The site on this BON domain-containing protein from an unclassified Rhizobium posed a problem of mixed chemistry. A helix offered alanine, valine and methionine, which favor nonpolar company, while acidic side chains lay toward one end and an arginine near the other. A binder had to cover the greasy middle without stranding the charges around it.

Target sequence: MVQLFQILTGHEDQCERGHSQSSMRAAIESALSADPDLDCTEITVTMLGQYAVLEGFAHSAGDIVRAMMIAEDVVGQGNVQSRMLRR

The starting binder was an antibody Fv: VH: EVQLVESGGGLVQPGGSLRLSCAASGFTFSNYFMHWVRQAPGKGLEWVASIDGEGGSPSYADSVKGRFTISADTSKNTAYLQMNSLRAEDTAVYYCARDKWDLGSTGPQAYGMGYWGQGTLVTVSS VL: DIQMTQSPSSLSASVGDRVTITCRASQSINDYLAWYQQKPGKAPKLLIYSATSLQSGVPSRFSGSRSGTDFTLTISSLQPEDFATYYCQQIDSATRIYTFGQGTKVEIK

Folding the sequences together gives this model.
Amino acid sequence: MVQLFQILTGHEDQCERGHSQSSMRAAIESALSADPDLDCTEITVTMLGQYAVLEGFAHSAGDIVRAMMIAEDVVGQGNVQSRMLRR
Amino acid sequence: EVQLVESGGGLVQPGGSLRLSCAASGFTFSNYFMHWVRQAPGKGLEWVASIDGEGGSPSYADSVKGRFTISADTSKNTAYLQMNSLRAEDTAVYYCARDKWDLGSTGPQAYGMGYWGQGTLVTVSS
Amino acid sequence: DIQMTQSPSSLSASVGDRVTITCRASQSINDYLAWYQQKPGKAPKLLIYSATSLQSGVPSRFSGSRSGTDFTLTISSLQPEDFATYYCQQIDSATRIYTFGQGTKVEIK
Repeated sequence: MVQLFQILTGHEDQCERGHSQSSMRAAIESALSADPDLDCTEITVTMLGQYAVLEGFAHSAGDIVRAMMIAEDVVGQGNVQSRMLRR
Repeated sequence: EVQLVESGGGLVQPGGSLRLSCAASGFTFSNYFMHWVRQAPGKGLEWVASIDGEGGSPSYADSVKGRFTISADTSKNTAYLQMNSLRAEDTAVYYCARDKWDLGSTGPQAYGMGYWGQGTLVTVSS
Repeated sequence: DIQMTQSPSSLSASVGDRVTITCRASQSINDYLAWYQQKPGKAPKLLIYSATSLQSGVPSRFSGSRSGTDFTLTISSLQPEDFATYYCQQIDSATRIYTFGQGTKVEIK
């Protein structure tokens, strides 16, 4: 009972981080927000199975590339798709 | 077919200026990054500068920052490298290259400089 | 800045040999690495993109692999037309700085 309570109250929940779609999406959003030169305010991250889909707008081609590479760092090469537009 | 043709190389004195051009055809210019890569005689490849085909997102090697300016004219499908305050160590063949990454594609993107021009020689000598 | 160390600087091998060329990045770059072949007097030609993917039109004897920060180009059975210099190249996406390795000259005996 104590072991199950420990798992349910969050100490063991860290073992699931980075393994779920919600955890992967949050990791990508956090990494995008952490980049000081990237305005991610109009970028939306959606998980589609094992793929991350980046949608919305970026200020430049360089920002699209940067956002895609940040997401690939989280979900792996080839697991990111872009529907972003340049504005 | 994809083609990249560099021009504008020549002999110039130290402290002088040149403008290189890279005329592109066979693809949607605005969807790709363009690169300048140089190779001094008998030496390896050195990246110089990059820009997207809409003329944004320029980046430069530290060795040329403040002296070289990359630009693009989408209406002419042409990238440019304005080289000022030239030095002997800038002597090289200058290649234009197009990125493999298609910014217009919704699929996974590929990293690499997929297409290259023939190069144009810049000689900086007294 | 990310530095690339390419080795060896040159090698000699016989037709049919397995040839391996290595690039090491000074820090993690994920799969943001490409391999190029350059023959004398010619522009570089892309062989491997995204560390492991074979470029269209490149013979299947060429392959790329990654282990951590070590990237490897392998020619499984060297052919006479493979006489060339080989370069790796990476990008730091945060700074958009591109870096080439020093090159490996492959001579055919």

HC and LC mark the antibody's heavy and light chains, each numbered sequentially rather than by an antibody scheme. All structures and binding effects here came from computation, not measurement. The starting design was the first baseline.

## Variant 1: HC 101

Relative to the baseline, glutamine in place of HC Trp101 weakened the predicted association. The tryptophan, in CDR-H3, had rested against the target's Val65 and Met68. The variant could not be placed with confidence, but a smaller, polar amide plausibly covered that patch less well.

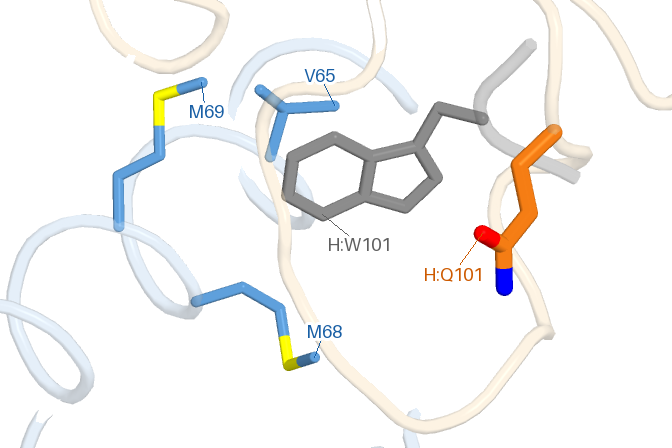
Glutamine in place of HC Trp101, overlaid on the earlier pose near target Val65, Met68 and Met69, with the old side chain gray, the new orange and the target blue. Only one of the repeated predictions is pictured each time, with dashes for its possible hydrogen bonds; the text follows the consensus of the predictions, so the two can differ.

## Variant 2: HC 57

Leucine in place of HC Ser57 yielded a looser predicted binder. This CDR-H2 serine had hydrogen-bonded to the target's Ser60 and Gly62 backbone, where the helix begins. No reliable pose emerged, though leucine's bulk and lack of a hydroxyl were likely handicaps.

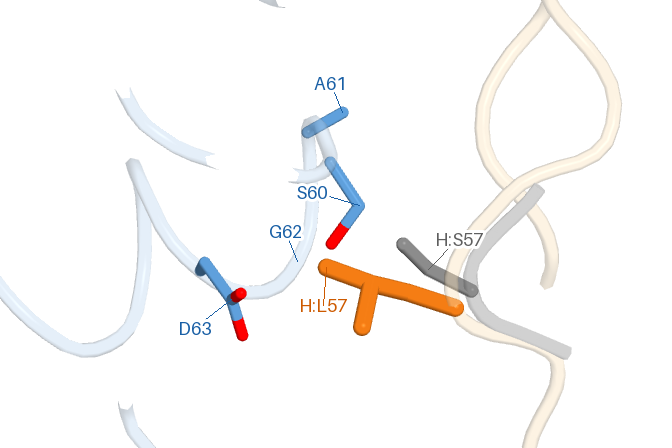
Leucine in place of HC Ser57, overlaid on the earlier pose near target Ser60 and Gly62.

## Variant 3: HC 111 and LC 32

With histidine in place of HC Tyr111 and valine in place of LC Tyr32, the modelled interface weakened. Both tyrosines had leaned on the target's Met69, and LC Tyr32 had also hydrogen-bonded to its backbone and to Asp73. Valine could make neither bond, but the pose was uncertain and either mutation might have been responsible.

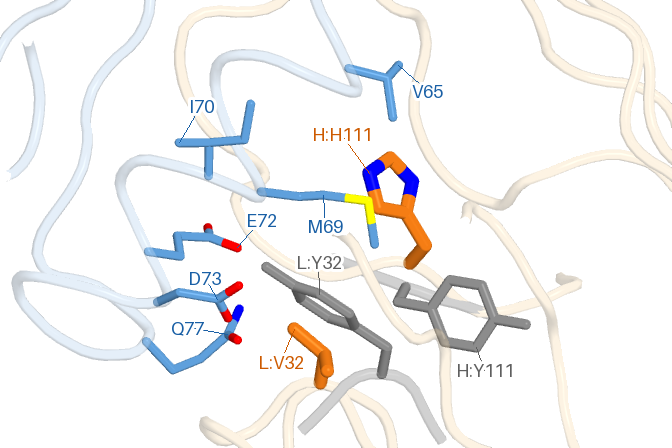
Histidine in place of HC Tyr111 and valine in place of LC Tyr32, near target Met69, Glu72 and Asp73.

## Variant 4: HC 106 and LC 31

When alanine went in place of HC Thr106 and phenylalanine in place of LC Asp31, predicted affinity rose. HC 106 only brushed the target's strand around Ser82, before and after. In CDR-L1, the aspartate had lain against target Gln77, whereas phenylalanine reached Glu72 too. Removing a negative charge near that glutamate may have helped, although the mutations were not separated. Both entered the baseline.

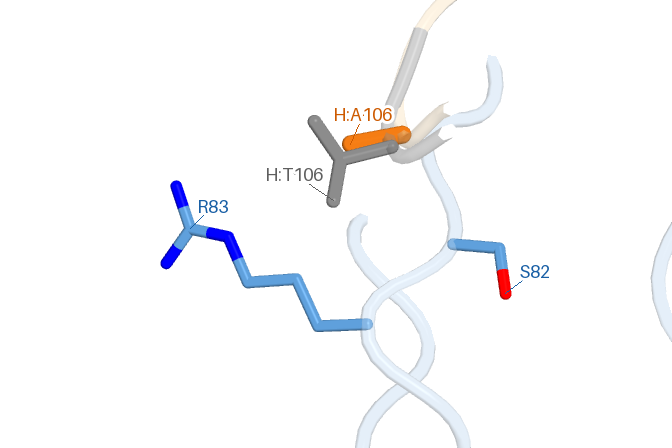
Alanine in place of HC Thr106, near target Ser82 and Arg83.

## Variant 5: HC 33 and HC 52

Once proline was introduced in place of HC Phe33 and lysine in place of HC Asp52, the predicted interaction weakened sharply. Both original residues had touched the target's Ala61, and the phenylalanine also covered Val65. With no trustworthy pose, the lost ring and a new positive charge near target Arg86 both remained suspects.

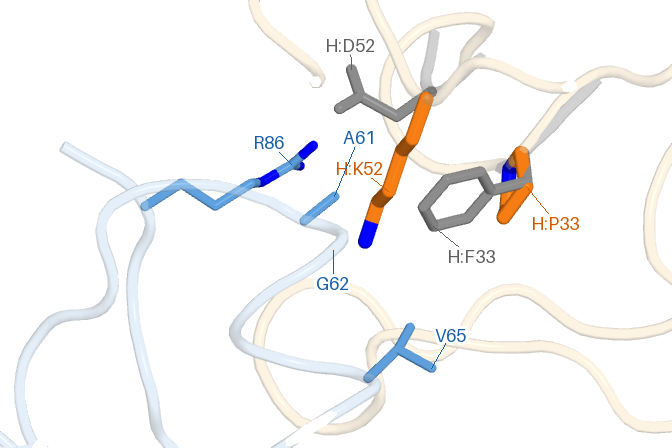
Proline in place of HC Phe33 and lysine in place of HC Asp52, overlaid on the earlier pose near target Ala61, Val65 and Arg86.

## Variant 6: HC 58 and LC 31

Against the baseline, alanine in place of HC Pro58 with aspartate in place of LC Phe31 greatly weakened the computed association, leaving the pose unresolved. The reversion removed the ring from the target's Glu72 and Gln77, consistent with phenylalanine being useful there. However, the proline, despite having no stable target contact, might have shaped CDR-H2.

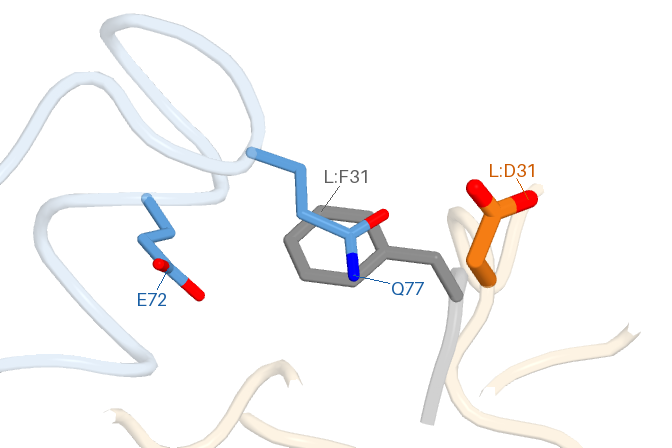
Aspartate in place of LC Phe31, near target Glu72 and Gln77.

## Variant 7: HC 56

Aspartate in place of HC Gly56 gave a tighter predicted binder. The glycine had made no lasting contact. The aspartate settled against the target's Ser60, hydrogen-bonded to the Ala61 backbone and formed a salt bridge with Arg86, which HC Asp52 now bridged as well. A carboxylate probably suited both the arginine and the free backbone NH groups typical of a helix's first turn. This became the baseline.

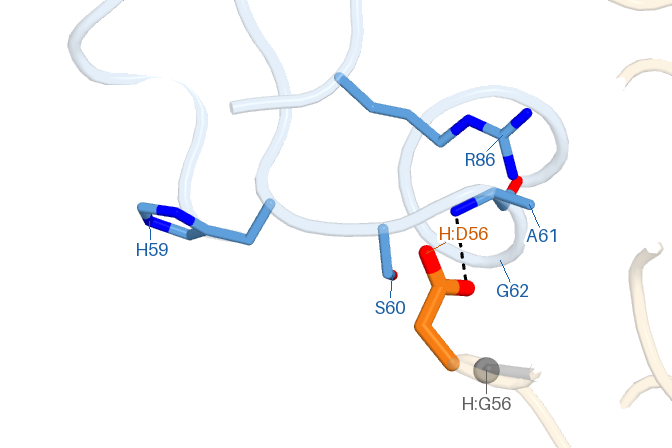
Aspartate in place of HC Gly56, near target Ser60, Ala61 and Arg86.

## Variant 8: HC 101 and LC 92

The model indicated that glutamine in place of HC Trp101, together with lysine in place of LC Asp92, weakened the interface. Glutamine kept neither of tryptophan's contacts with target Val65 and Met68, while lysine newly touched Met69. HC Tyr111 left Met69, and LC Tyr32 traded its hydrogen bonds to the Met69 backbone and Asp73 for one to Glu72. The new contacts apparently did not repay these losses.

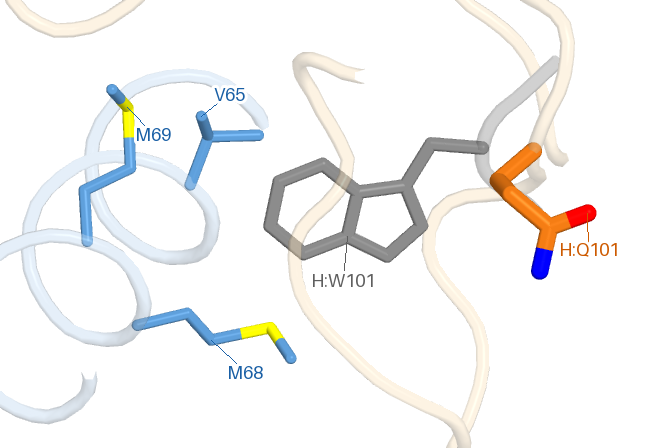
Glutamine in place of HC Trp101, near target Val65, Met68 and Met69.

## Variant 9: HC 110

With leucine in place of HC Ala110, predicted affinity fell steeply. Neither residue engaged the target consistently, and the only change noted was HC Ser57 meeting target Ala61. The contacts did not explain the loss; the extra bulk may have strained CDR-H3.

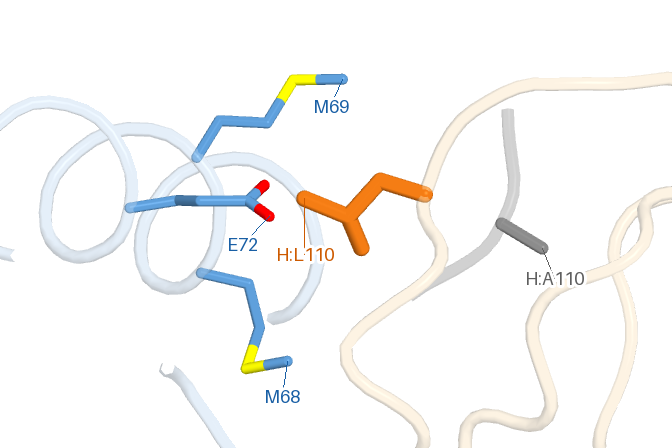
Leucine in place of HC Ala110, near target Met68, Met69 and Glu72.

## Variant 10: HC 57

Once asparagine stood in place of HC Ser57, the modelled interaction became much weaker, with no dependable pose. In this baseline, serine had hydrogen-bonded to the target's Gly62 backbone. Polar asparagine and nonpolar leucine had now both fared poorly, suggesting that the position needed serine's small size and short reach.

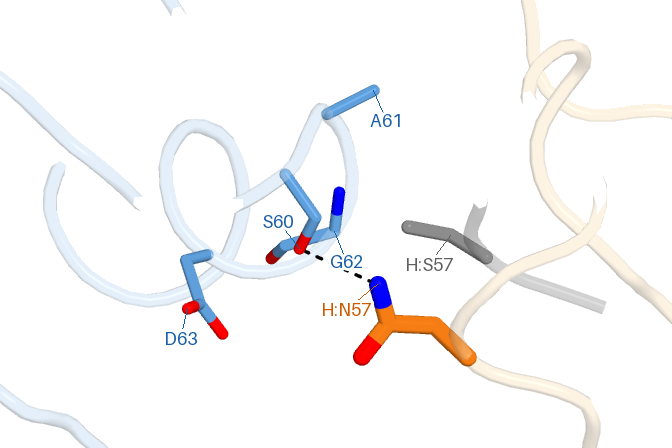
Asparagine in place of HC Ser57, near target Ser60, Ala61 and Gly62.

## Variant 11: HC 105 and HC 109

Compared with the baseline, proline in place of HC Ser105 plus isoleucine in place of HC Gln109 markedly weakened the predicted association. Serine had grazed target Ser82 and proline grazed Gln81, while isoleucine lost glutamine's contact with Met68. The binder shifted: HC Phe33 moved from target Ala61 toward Gly62 and Arg66, and HC Ser30 lost its backbone hydrogen bond to Arg86. Either mutation could have reshaped CDR-H3.

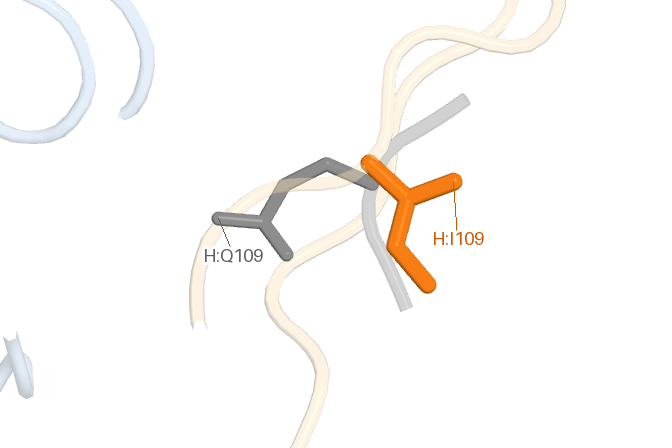
Isoleucine in place of HC Gln109, with the old binder overlaid on the new pose and no target residue near enough to draw.

## Variant 12: HC 33 and LC 50

Tyrosine in place of HC Phe33 and aspartate in place of LC Ser50 produced a far looser predicted binder, whose placement was unclear. Tyrosine added a hydroxyl where phenylalanine had met the target's nonpolar Ala61 and Val65. The serine had bonded through its backbone to target Gln77, and aspartate added negative charge toward the helix's acidic end. Either could have been costly.

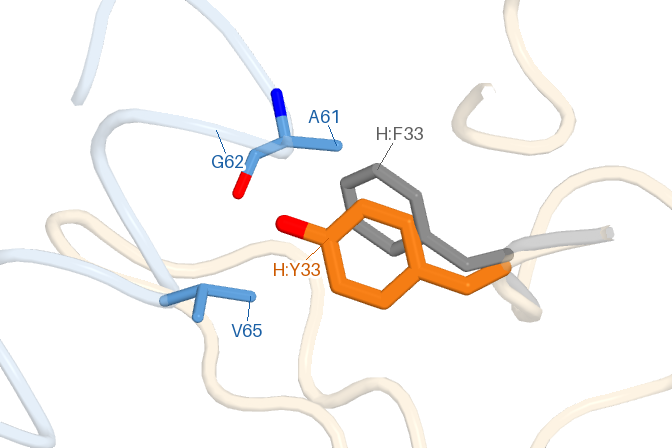
Tyrosine in place of HC Phe33, overlaid on the earlier pose near target Ala61, Gly62 and Val65.

## Variant 13: LC 91

In the model, leucine in place of LC Ile91 left the interface about as strong as before. Both isomers nestled against the target's Met69, whose flexible side chain could presumably accommodate either shape. The baseline kept isoleucine.

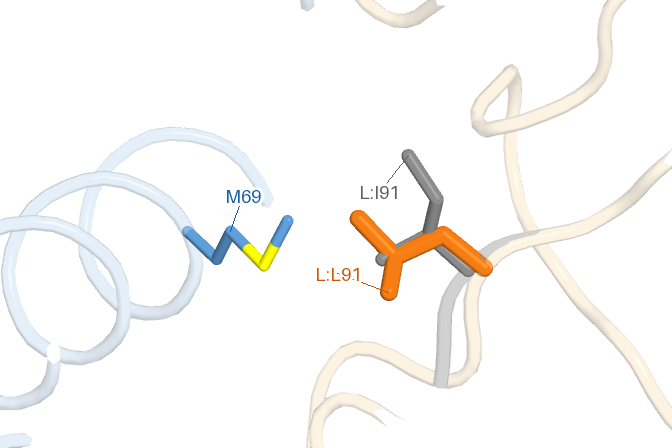
Leucine in place of LC Ile91, beside target Met69.

## Variant 14: HC 101 and HC 105

When arginine went in place of HC Trp101 and glycine in place of HC Ser105, expected affinity dropped sharply. Arginine retained contact with target Val65 but lost Met68, and glycine skimmed Ser82 as serine had. A positive charge on a nonpolar patch, a floppier loop, or both might have been the cause.

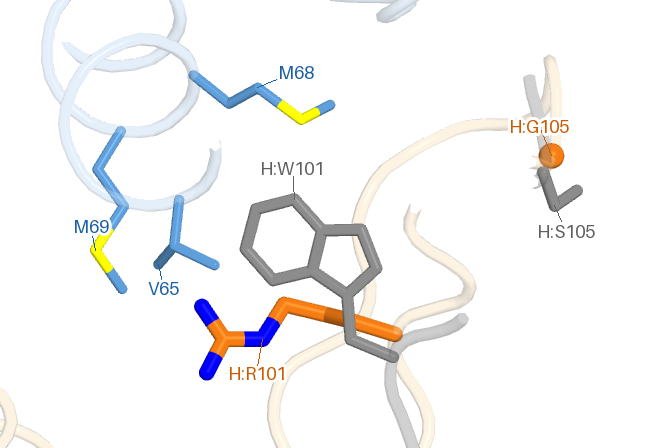
Arginine in place of HC Trp101 and glycine in place of HC Ser105, with target Val65, Met68 and Met69.

## Variant 15: HC 52 and LC 91

After arginine was introduced in place of HC Asp52 and aspartate in place of LC Ile91, the computed interaction weakened greatly. No convincing pose was found. One mutation turned a salt-bridge partner of target Arg86 into a like charge, and the other put a carboxylate where isoleucine had met Met69, so both were plausible mismatches.

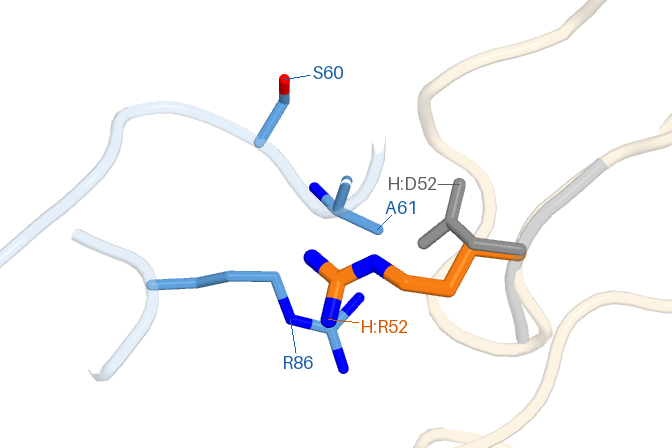
Arginine in place of HC Asp52, overlaid on the earlier pose near target Ser60, Ala61 and Arg86.

## Variant 16: HC 100 and HC 101

Relative to the baseline, glutamate in place of HC Lys100 with glutamine in place of HC Trp101 strengthened the predicted association. Neither residue at HC 100 held a target contact, and glutamine only brushed target Val65 and Met69. Elsewhere, HC Ser57 gained a hydrogen bond to the target's Ala61 backbone, and LC Tyr32 packed against Asp73.

These contacts explained little. Because both earlier variants with Gln101 had lost ground, Glu100 may have helped indirectly, perhaps through the loop's conformation, but it was never tried alone. Both mutations were kept.

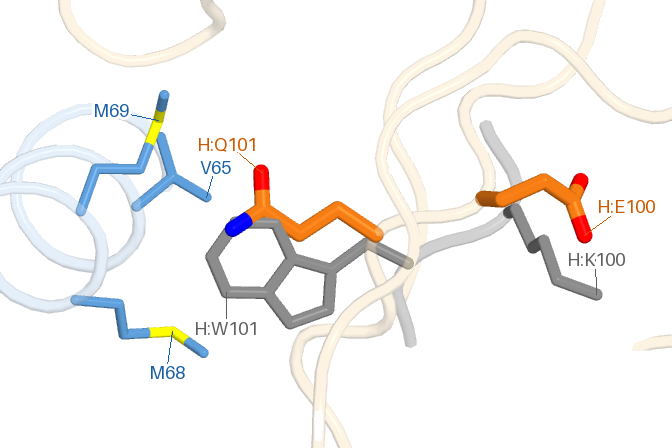
Glutamate in place of HC Lys100 and glutamine in place of HC Trp101, with target Val65, Met68 and Met69.

## What the predictions favored

Variant 16 was the best overall, with a confidently modelled interface and far stronger predicted binding than the start. It carried HC Asp56, Glu100, Gln101 and Ala106, and LC Phe31.

Final sequence: VH: EVQLVESGGGLVQPGGSLRLSCAASGFTFSNYFMHWVRQAPGKGLEWVASIDGEGDSPSYADSVKGRFTISADTSKNTAYLQMNSLRAEDTAVYYCARDEQDLGSAGPQAYGMGYWGQGTLVTVSS VL: DIQMTQSPSSLSASVGDRVTITCRASQSINFYLAWYQQKPGKAPKLLIYSATSLQSGVPSRFSGSRSGTDFTLTISSLQPEDFATYYCQQIDSATRIYTFGQGTKVEIK

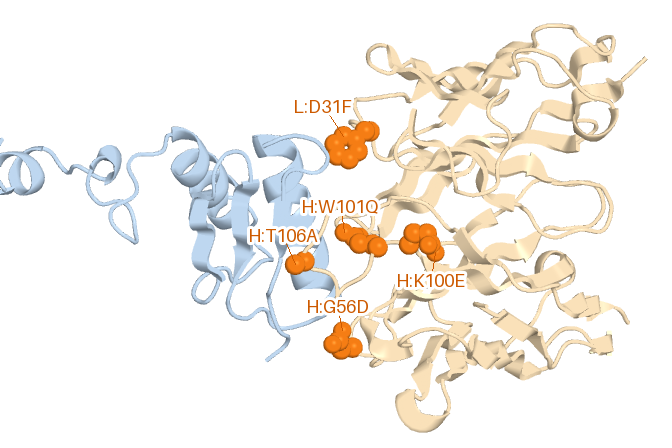
The final complex, with the target pale blue, the binder pale orange and side chains that differ from the start as orange spheres.

Near the helix's start, the predictions favored acidic side chains at HC 52, 54 and 56 around target Arg86, with Asp56 the only gain traced to a single mutation. Small, polar HC Ser57 suited the adjacent target backbone.

Along the helix, they favored nonpolar cover: HC Phe33 and Leu103 around target Ala61, Ile64 and Val65, and isoleucine or leucine at LC 91 near Met69. HC Trp101 was dispensable when its replacement by glutamine came with Glu100. Toward the acidic end, the preferred designs used uncharged groups: HC Tyr111 and LC Tyr32 combined packing on target Met69 with hydrogen bonds to Glu72 and Asp73, respectively, and LC Phe31 lay against Glu72 and Gln77.

The predictions argued against larger residues at HC 57 and HC 110. More tentatively, since the evidence came from paired mutations, they disfavored positive charge facing target Arg86, charges on the nonpolar patch, aspartate at LC 31 or 50, and proline or glycine at HC 105.